# Side-chain replacements in a nanobody against a Streptomyces HTH merR-type domain-containing protein

The target was an HTH merR-type domain-containing protein from Streptomyces.

Target sequence: MSDPEPTTWTIAEVAEYIGAASTDSARRTLSRWGVRATGREPGRGGASLYDREQVRTAKAARPGRGARSDLKKT

Starting nanobody, numbered sequentially rather than by an antibody scheme: QVQLVESGGGLVQAGGSLRLSCAASGITGLLLEMAWYRQDPGKQRALVARIGFTGRTYYDDSVKGRFTISRDNAKNTVHLQMNSLKPEDTAVYYCNAFEVSTDRDYWGQGTQVTVSS

Predicted complex (target, then binder):
């Protein structure tokens, strides 16, 4: 199997990836996309972790930012 | 197009050290993550160490305390300091980088590390 090992991103890394102005903005965007945290970093106050591929898939599917699913259907 | 050029591999005796380096060029945006993977004959590539743009690191349990990943964001380079090397560290090591603007992973061609007993 040639797939890479699964990776996760913190909410801060997600914010950089999606271009959000803050981690709070990134959380709201992920909530609208239906993407939920898959875990947290160890320790008190550990950052929420998100599945990298789930975030990438959700970003690619969103209307008006990179692909519009209604425009890809004839 | 991001290109990754690796250096620093070779043959070393057990207990020795190597420092792998990887330089990125052709970058059009942020390299969010840089990493080192290894591949054993007949197996899939496995993550050895990863470092994010902010300096957050991840290490496979087998290398913790022996390997250190670092990056220089100004030069877009990543290094793997490999100490206390063991014969089981023998593998082809690949540099990896994820670029936000292209939404793609890029890979180097790999460098052989061989640890003799």
């Amino acid at each position: 199997m040639s797939d890479p090992e699964p990776t996760t991103w913190t909410i801060a890394e997600v914010a950089e990836y999606i271009g959000a102005a803050s981690t709070d903005s990134a959380r709201r965007t992920l909530s609208r996309w239906g993407v939920r945290a898959t875990g947290r970093e160890p320790g008190r106050g550990g950052a929420s972790l998100y599945d990298r591929e789930q975030v990438r898939t959700a970003k690619a599917a969103r209307p008006g930012r990179g692909a519009r699913s209604d425009l890809k259907k004839t | 197009q991001v290109q990754l050029v690796e250096s620093g591999g070779g043959l070393v005796q057990a207990g020795g050290s190597l420092r792998l380096s990887c330089a990125a060029s052709g970058i059009t945006g942020l390299l969010l993550e840089m990493a080192w993977y290894r591949q054993d004959p007949g197996k899939q590539r496995a993550l050895v160490a990863r470092i994010g743009f902010t300096g957050r690191t991840y290490y496979d349990d087998s290398v913790k305390g022996r390997f250190t990943i670092s990056r220089d964001n100004a030069k877009n380079t990543v290094h793997l300091q490999m100490n206390s090397l063991k014969p089981e560290d023998t593998a082809v090591y690949y540099c990896n980088a994820f670029e936000v603007s292209t939404d793609r992973d890029y890979w180097g061609q790999g460098t052989q590390v061989t640890v003799s007993s």

All structures and changes in binding described here were computed, not measured.

## Step 1: valine for Leu32, tyrosine for Arg56

Valine in place of the nanobody's Leu32, with tyrosine in place of its Arg56, was predicted to be unfavorable for binding. Leu32 had rested against target Trp9, while Arg56 had lain on target Thr10 and formed salt bridges with target Glu13 and Glu41. The variant could not be placed reliably, so shorter reach and lost charge were only possible explanations. The starting design remained the baseline.

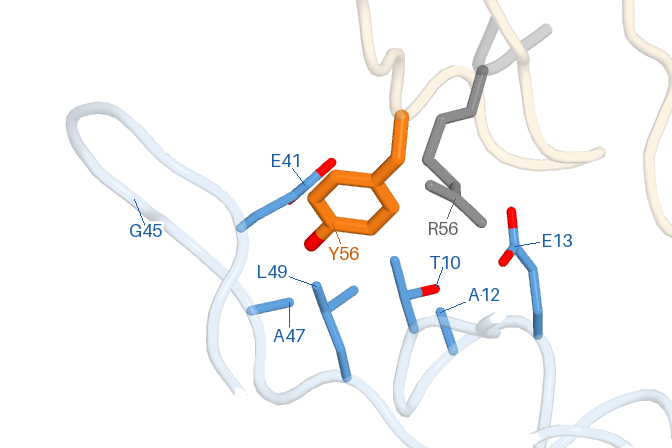
Tyrosine in place of nanobody Arg56 near target Thr10, Glu13 and Glu41, with the old side chain gray, the new one orange and target residues blue. The close-ups each come from a single predicted structure, whose polar contacts are dashed; some don't hold up in repeat predictions, and the text doesn't count them.

## Step 2: serine for Glu33, arginine for Glu99

With serine in place of Glu33 and arginine in place of Glu99, the nanobody's predicted hold stayed about the same, and the baseline was kept. Serine gave up a hydrogen bond and packing with target Trp9 and a salt bridge with target Arg52. Position 99 had no lasting contact in either form, and nanobody Arg56 came off target Thr10. The contacts did not explain why these losses were tolerated.

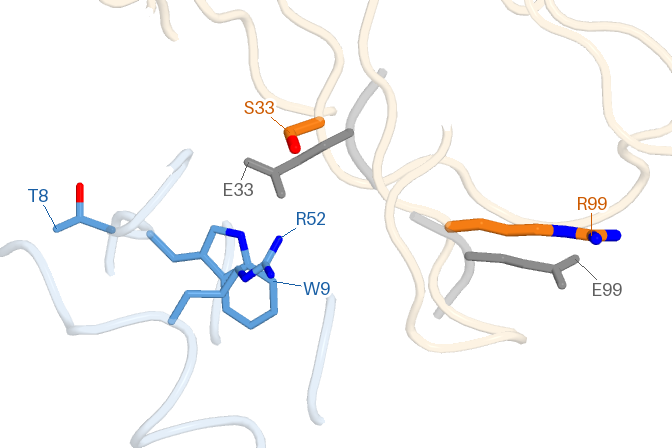
Serine in place of Glu33 and arginine in place of Glu99, with target Trp9 and Arg52.

## Step 3: arginine for Thr54, tryptophan for Tyr58

For arginine in place of Thr54 and tryptophan in place of Tyr58, the prediction was improved binding. Neither old residue had steadily engaged the target. Arg54 now paired with target Glu16, and the broad ring of Trp58 lay along target loop residues Pro4, Glu5 and Pro6, although nanobody Phe98 lost contact with target Arg52. Either new interaction could have supplied the gain, and both replacements entered the baseline.

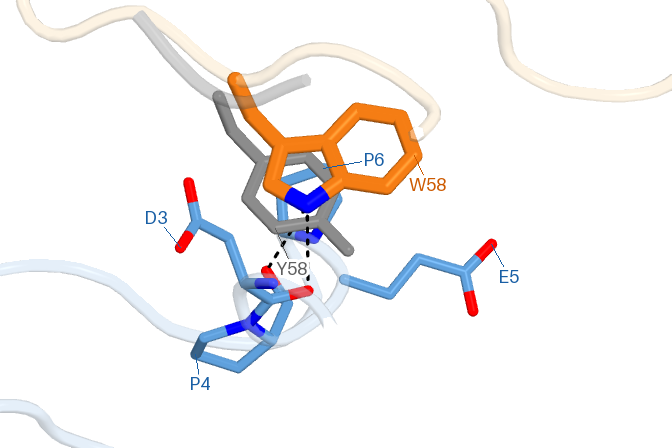
Tryptophan in place of Tyr58, beside target Pro4, Glu5 and Pro6.

## Step 4: arginine for Leu32, glutamate for Phe98

What arginine in place of Leu32 and glutamate in place of Phe98 did to modelled binding was weaken it greatly. Leu32 had touched target Trp9 and Glu13, and Phe98 had nestled against target Trp9, Tyr17 and Arg56. No dependable complex emerged, and the pair was dropped. Charged groups are costly to remove from water and probably suited this largely aromatic patch poorly.

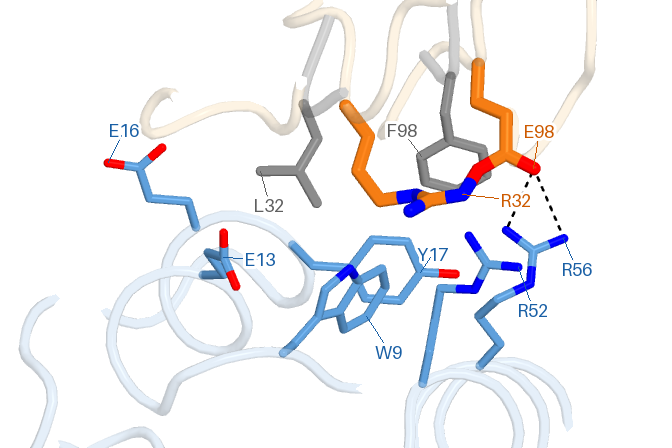
Arginine in place of Leu32 and glutamate in place of Phe98, with target Trp9, Glu13, Tyr17 and Arg56.

## Step 5: isoleucine for Val100, tyrosine for Asp105

Isoleucine in place of Val100, with tyrosine in place of Asp105, was expected to benefit binding, and both were carried forward. Isoleucine kept valine's contact with target Tyr17 while offering more nonpolar surface. Tyrosine exchanged a salt bridge with target Arg52 for a hydrogen bond. The larger side chains may have fitted better, but their contributions could not be separated.

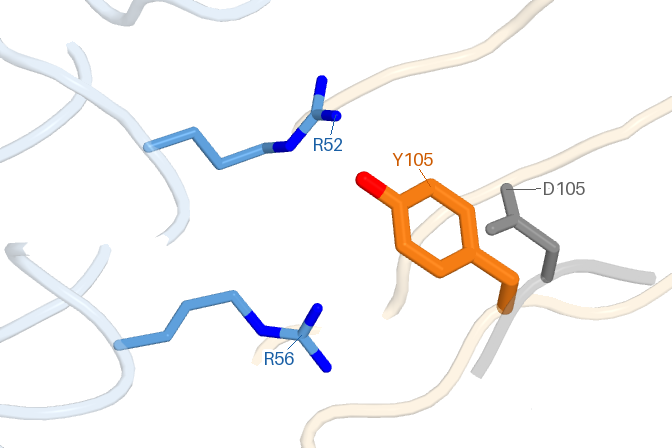
Tyrosine in place of Asp105, beside target Arg52 and Arg56.

## Step 6: aspartate for Arg54, tyrosine for Trp58

Aspartate in place of Arg54, with tyrosine in place of Trp58, was computed to be unfavorable and was not kept. Arg54 had touched target Ala12 and paired with target Glu16, whereas aspartate brought a like charge near target Glu13. Trp58 had covered target Pro4 and Pro6 and hydrogen-bonded to the former's backbone, but tyrosine rested only on target Glu5. Repulsion, reduced packing or both presumably outweighed a new contact between nanobody Ile100 and target Glu16.

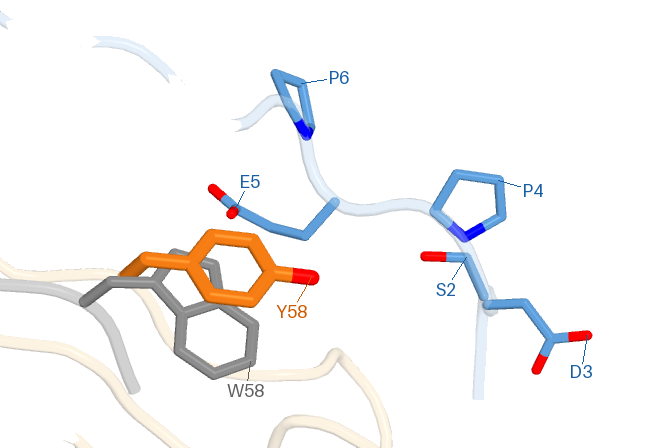
Tyrosine in place of Trp58, with target Pro4, Glu5 and Pro6.

## Step 7: tyrosine for Phe98, lysine for Arg104

With tyrosine in place of Phe98 and lysine in place of Arg104, the predicted hold loosened sharply, so the baseline stood. Phe98 had sat against target Trp9, Tyr17 and Arg56, while Arg104 had no regular partner on the target. The added hydroxyl was therefore the likelier culprit, although the variant gave no trustworthy structure in which to check this.

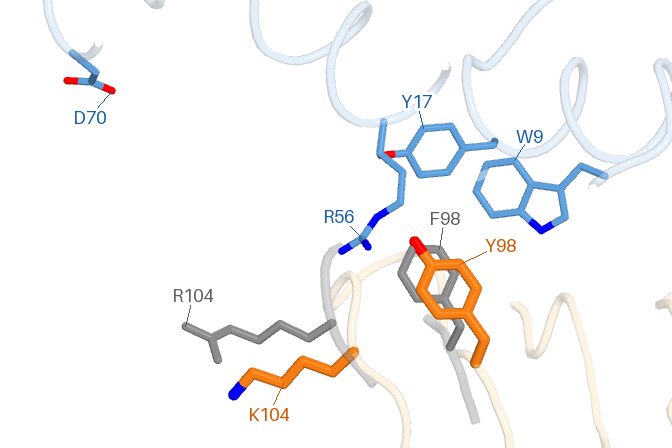
Tyrosine in place of Phe98 and lysine in place of Arg104, with target Trp9, Tyr17, Arg56 and Asp70.

## Step 8: leucine for Arg56, glutamine for Tyr105

For leucine in place of nanobody Arg56 and glutamine in place of Tyr105, the prediction was much weaker binding. The arginine had hydrogen-bonded to target Thr8, lain on target Thr10 and formed salt bridges with target Glu13 and Glu41. Leucine merely leaned on target Pro4 and Glu41, and glutamine lost the hydrogen bond to target Arg52. New contacts from nanobody Phe53 and Ile100 apparently could not offset these polar losses, and the pair was discarded.

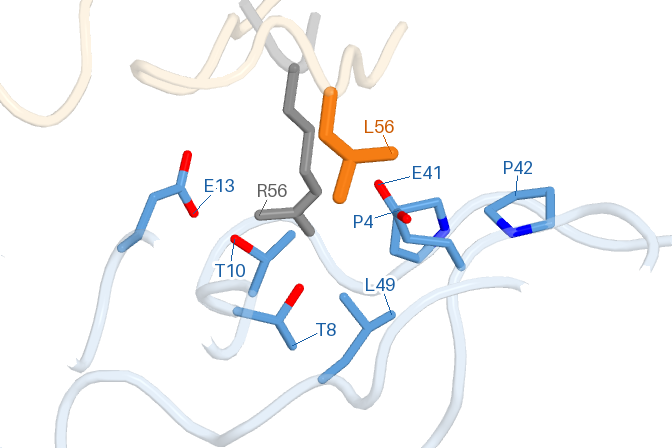
Leucine in place of nanobody Arg56, with target Pro4, Thr8, Thr10, Glu13 and Glu41.

## Step 9: methionine for Gly52, isoleucine for Thr57

The effect of methionine in place of Gly52 and isoleucine in place of Thr57 was to strengthen predicted binding, and both joined the baseline. Glycine had only grazed target Glu13, whereas methionine's flexible side chain settled against it. Position 57 made no steady target contact before or after, and nanobody Glu33 lost its packing against target Trp9. Methionine was the more plausible source of the gain, but it was not tested alone.

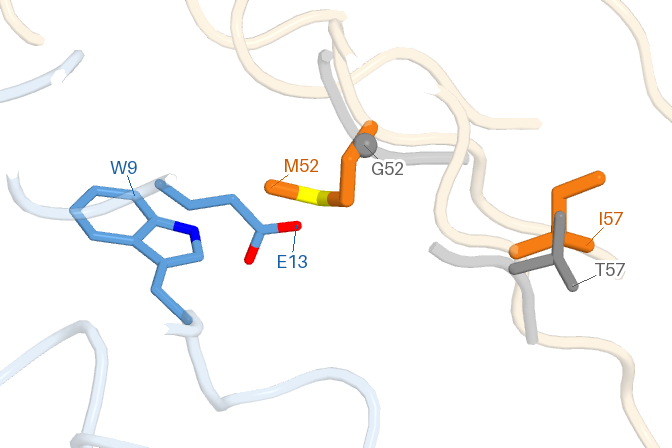
Methionine in place of Gly52 and isoleucine in place of Thr57, with target Trp9 and Glu13.

## Step 10: leucine for Ile57, phenylalanine for Tyr59

Leucine in place of Ile57, with phenylalanine in place of Tyr59, was expected to be about neutral for binding and was not adopted. Position 57 still had no settled target contact, and either ring at 59 only brushed target Asp3. These conservative changes probably had little to disturb.

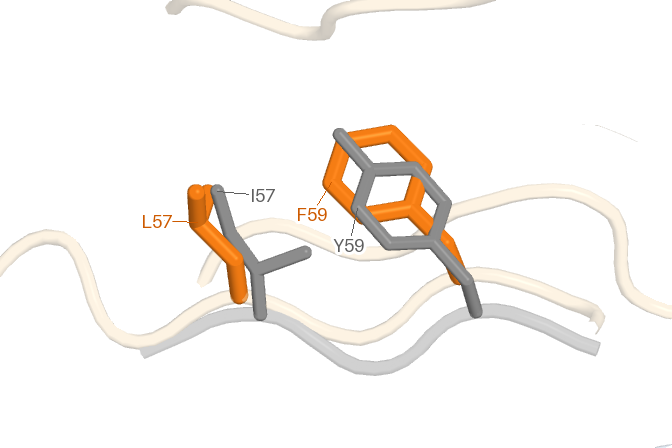
Phenylalanine in place of Tyr59 and leucine in place of Ile57, with no target residue near enough to draw.

## Step 11: leucine for Glu33, glycine for Tyr105

With leucine in place of Glu33 and glycine in place of Tyr105, the modelled hold loosened greatly, and the baseline was retained. Glu33 had bonded to target Trp9 and Arg52, while Tyr105 had hydrogen-bonded to that same arginine and rested on target Arg56. The variant's placement was uncertain, but neither new residue had a side chain capable of those polar bonds.

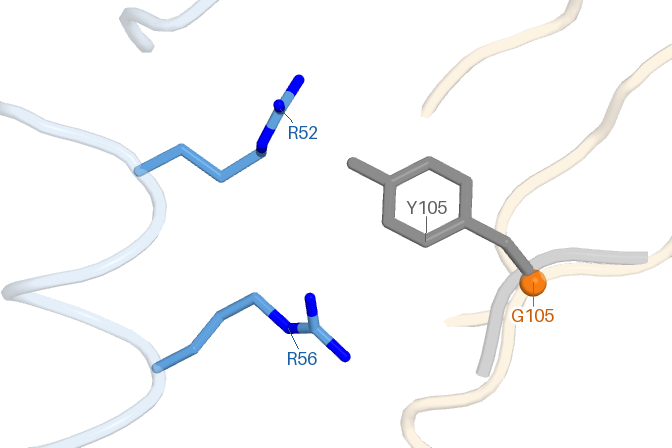
Glycine in place of Tyr105, with the variant laid onto the earlier design's pose beside target Arg52 and Arg56.

## Step 12: leucine for Ile100, isoleucine for Asp103

For leucine in place of Ile100 and isoleucine in place of Asp103, predicted binding fell far below the baseline. Leucine preserved the contact with target Tyr17. Asp103, however, had hydrogen-bonded to target Tyr17 and formed a salt bridge and a backbone hydrogen bond with target Arg56, and isoleucine only skimmed those residues and target Lys59. That loss seemed the main cause, though nanobody Leu32 also left target Glu13. Neither replacement was kept.

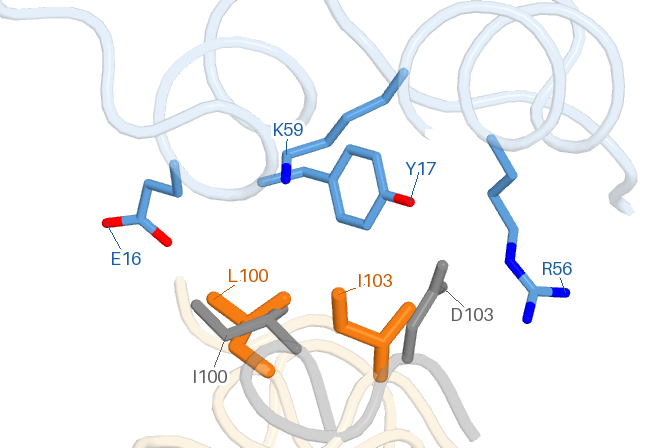
Isoleucine in place of Asp103 and leucine in place of Ile100, with target Tyr17, Arg56 and Lys59.

## Step 13: methionine for Leu30, lysine for Arg50

Methionine in place of Leu30 and lysine in place of Arg50 left computed binding much as it was, and the baseline stood. Methionine made fuller contact with target Glu16. Lysine moved a hydrogen bond from the backbone of target Thr8 to that of target Pro6 but, like arginine, lay on that proline with its charge near target Arg52. The two basic residues appeared to do similar work.

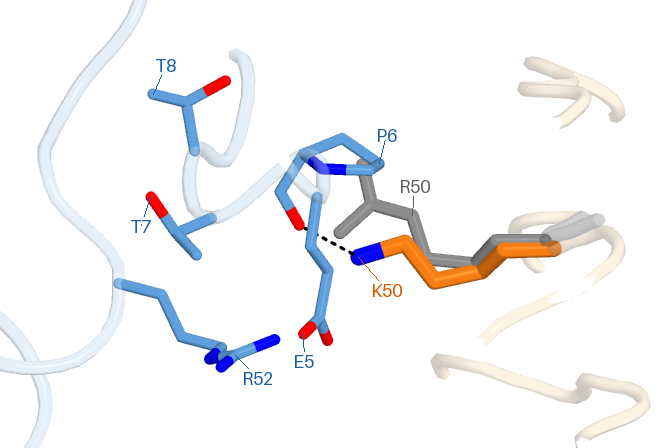
Lysine in place of Arg50, with target Pro6, Thr8 and Arg52.

## Step 14: asparagine for Met52, tyrosine for Trp58

Asparagine in place of Met52, with tyrosine in place of Trp58, was expected to be highly detrimental to binding and was set aside. Asparagine still touched target Glu13 and added a hydrogen bond to it, and tyrosine still met target Pro6. Nanobody Arg56 even gained a salt bridge with target Glu41. The contacts did not account for the decline, though reduced nonpolar surface may have contributed.

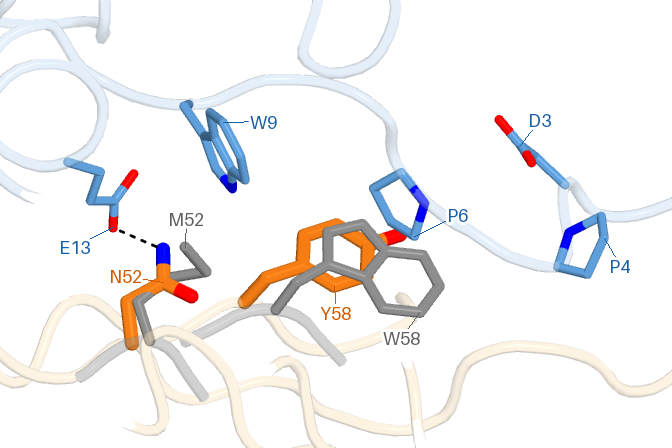
Asparagine in place of Met52 and tyrosine in place of Trp58, with target Pro6 and Glu13.

## Step 15: asparagine for Glu33, aspartate for Tyr105

Asparagine in place of Glu33, with aspartate in place of Tyr105, was predicted to be strongly unfavorable and was not retained. The shorter, neutral asparagine scarcely reached glutamate's partners, target Trp9 and Arg52. Aspartate formed a salt bridge with target Arg52 where tyrosine had made a hydrogen bond, but lost the ring's contact with target Arg56. That charge pair apparently could not cover the losses.

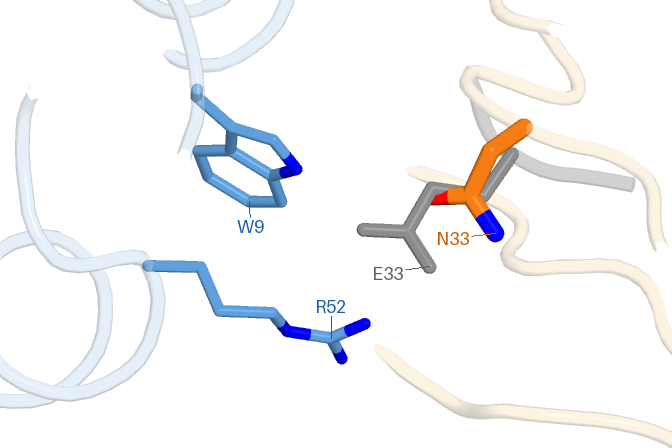
Asparagine in place of Glu33, beside target Trp9 and Arg52.

## Step 16: aspartate for Glu33, isoleucine for Arg50

With aspartate in place of Glu33 and isoleucine in place of Arg50, the predicted hold loosened, leaving the baseline unchanged. Aspartate preserved the bonds to target Trp9 and Arg52. Isoleucine removed a like charge near target Arg52, but also lost the hydrogen bond to target Thr8's backbone and most contact with target Pro6. These losses offered the readier explanation.

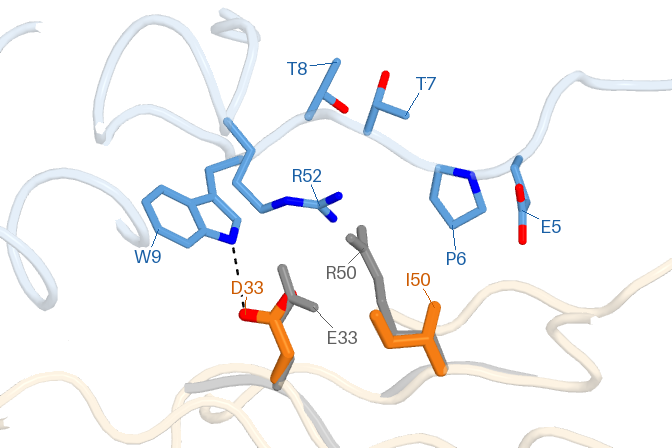
Isoleucine in place of Arg50 and aspartate in place of Glu33, with target Pro6, Thr8, Trp9 and Arg52.

## Step 17: isoleucine for Leu30, arginine for Phe53

For isoleucine in place of Leu30 and arginine in place of Phe53, the prediction was essentially unchanged binding, and neither was adopted. Both old residues had lightly touched target Glu16. Isoleucine lost that touch, while Arg53 formed a salt bridge with the glutamate as nanobody Arg54 lost its own. One arginine seemed simply to have taken over from another.

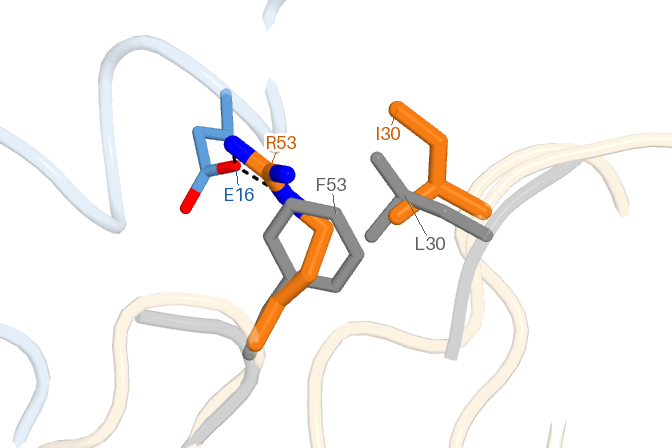
Arginine in place of Phe53 and isoleucine in place of Leu30, with target Glu16.

## Step 18: arginine for Ile100 and for Tyr105

What arginine in place of both Ile100 and Tyr105 did to modelled binding was weaken it, so the baseline stayed. Arg100 kept the contact with target Tyr17 and added a hydrogen bond to target Glu16's backbone. Arg105 lost tyrosine's contacts with target Arg52 and Arg56 and put a positive charge near the former. Repulsion there plausibly contributed to the decline.

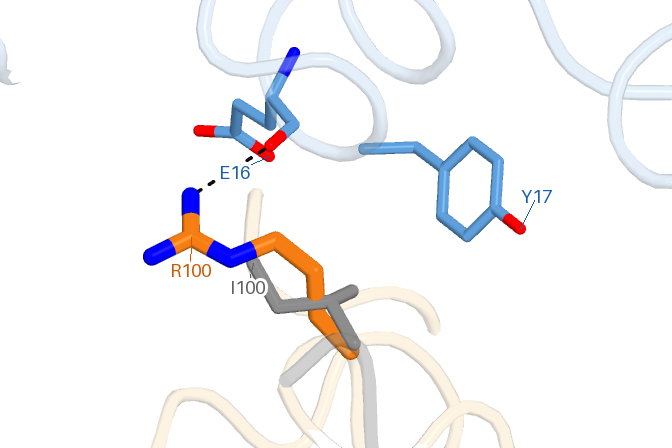
Arginine in place of Ile100, beside target Glu16 and Tyr17.

## Step 19: isoleucine for Arg54, leucine for Arg104

Isoleucine in place of Arg54, with leucine in place of Arg104, was expected to be roughly neutral for binding and was not carried forward. Position 54 traded its salt bridge with target Glu16 for packing against target Glu13, and position 104 remained without a steady target partner. Nanobody Arg56 gained a salt bridge with target Glu41, and nanobody Trp58 reached target Asp3, which may have compensated.

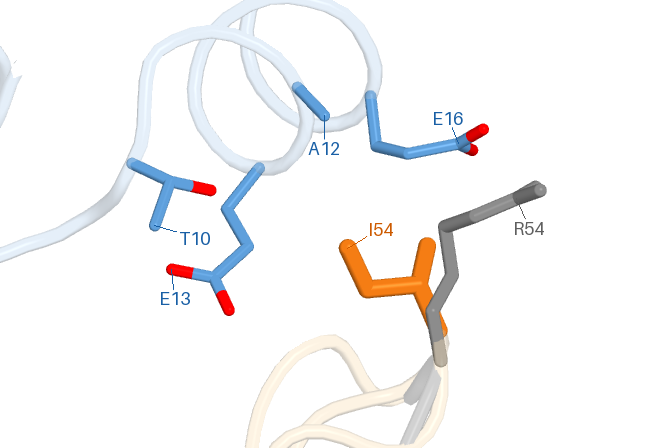
Isoleucine in place of Arg54, with target Glu13 and Glu16.

## The final design and the target's preferences

The best design was the baseline reached in step 9, which had a confidently modelled interface and was predicted to bind far better than the starting nanobody. It carried Arg54 and Trp58 from step 3, Ile100 and Tyr105 from step 5, and Met52 and Ile57 from step 9.

Final sequence: QVQLVESGGGLVQAGGSLRLSCAASGITGLLLEMAWYRQDPGKQRALVARIMFRGRIWYDDSVKGRFTISRDNAKNTVHLQMNSLKPEDTAVYYCNAFEISTDRYYWGQGTQVTVSS

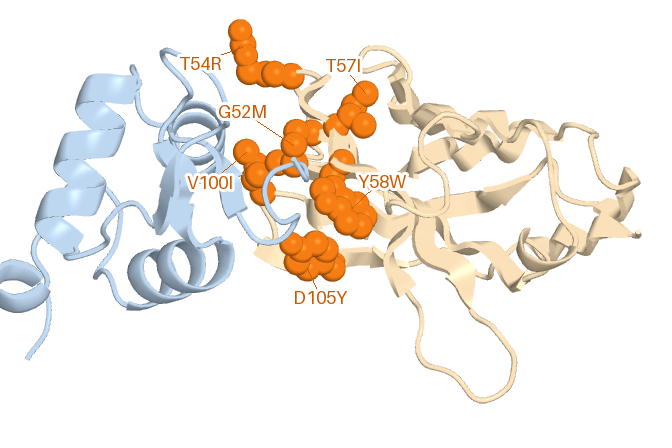
The whole final complex, with the target pale blue, the nanobody pale orange and the side chains that differ from the start as orange spheres.

The predictions favored nonpolar side chains against target Trp9 and Tyr17, supplied by nanobody Leu32, Phe98 and Ile100. Around these they favored complementary charges, with nanobody Arg56 facing target Glu13 and nanobody Asp103 facing target Arg56. They also favored large side chains at three further nanobody sites: Trp58 on target Pro6, Met52 on target Glu13, and Tyr105 against target Arg52 and Arg56.

Other nanobody positions allowed some choice. Position 50 accepted arginine or lysine for bonding to the target's backbone, and positions 30, 53, 57 and 59 tolerated the changes tried. Glu33 and Arg54 made complementary salt bridges, yet each was dispensable in one variant.

The predictions disfavored nanobody variants with charges at 32 and 98, tyrosine at 98, an uncharged residue at 56 or 103, aspartate at 54, isoleucine at 50, or the loss of Met52, Trp58 or Tyr105. Because every step changed two residues, each preference at a single position remained an inference.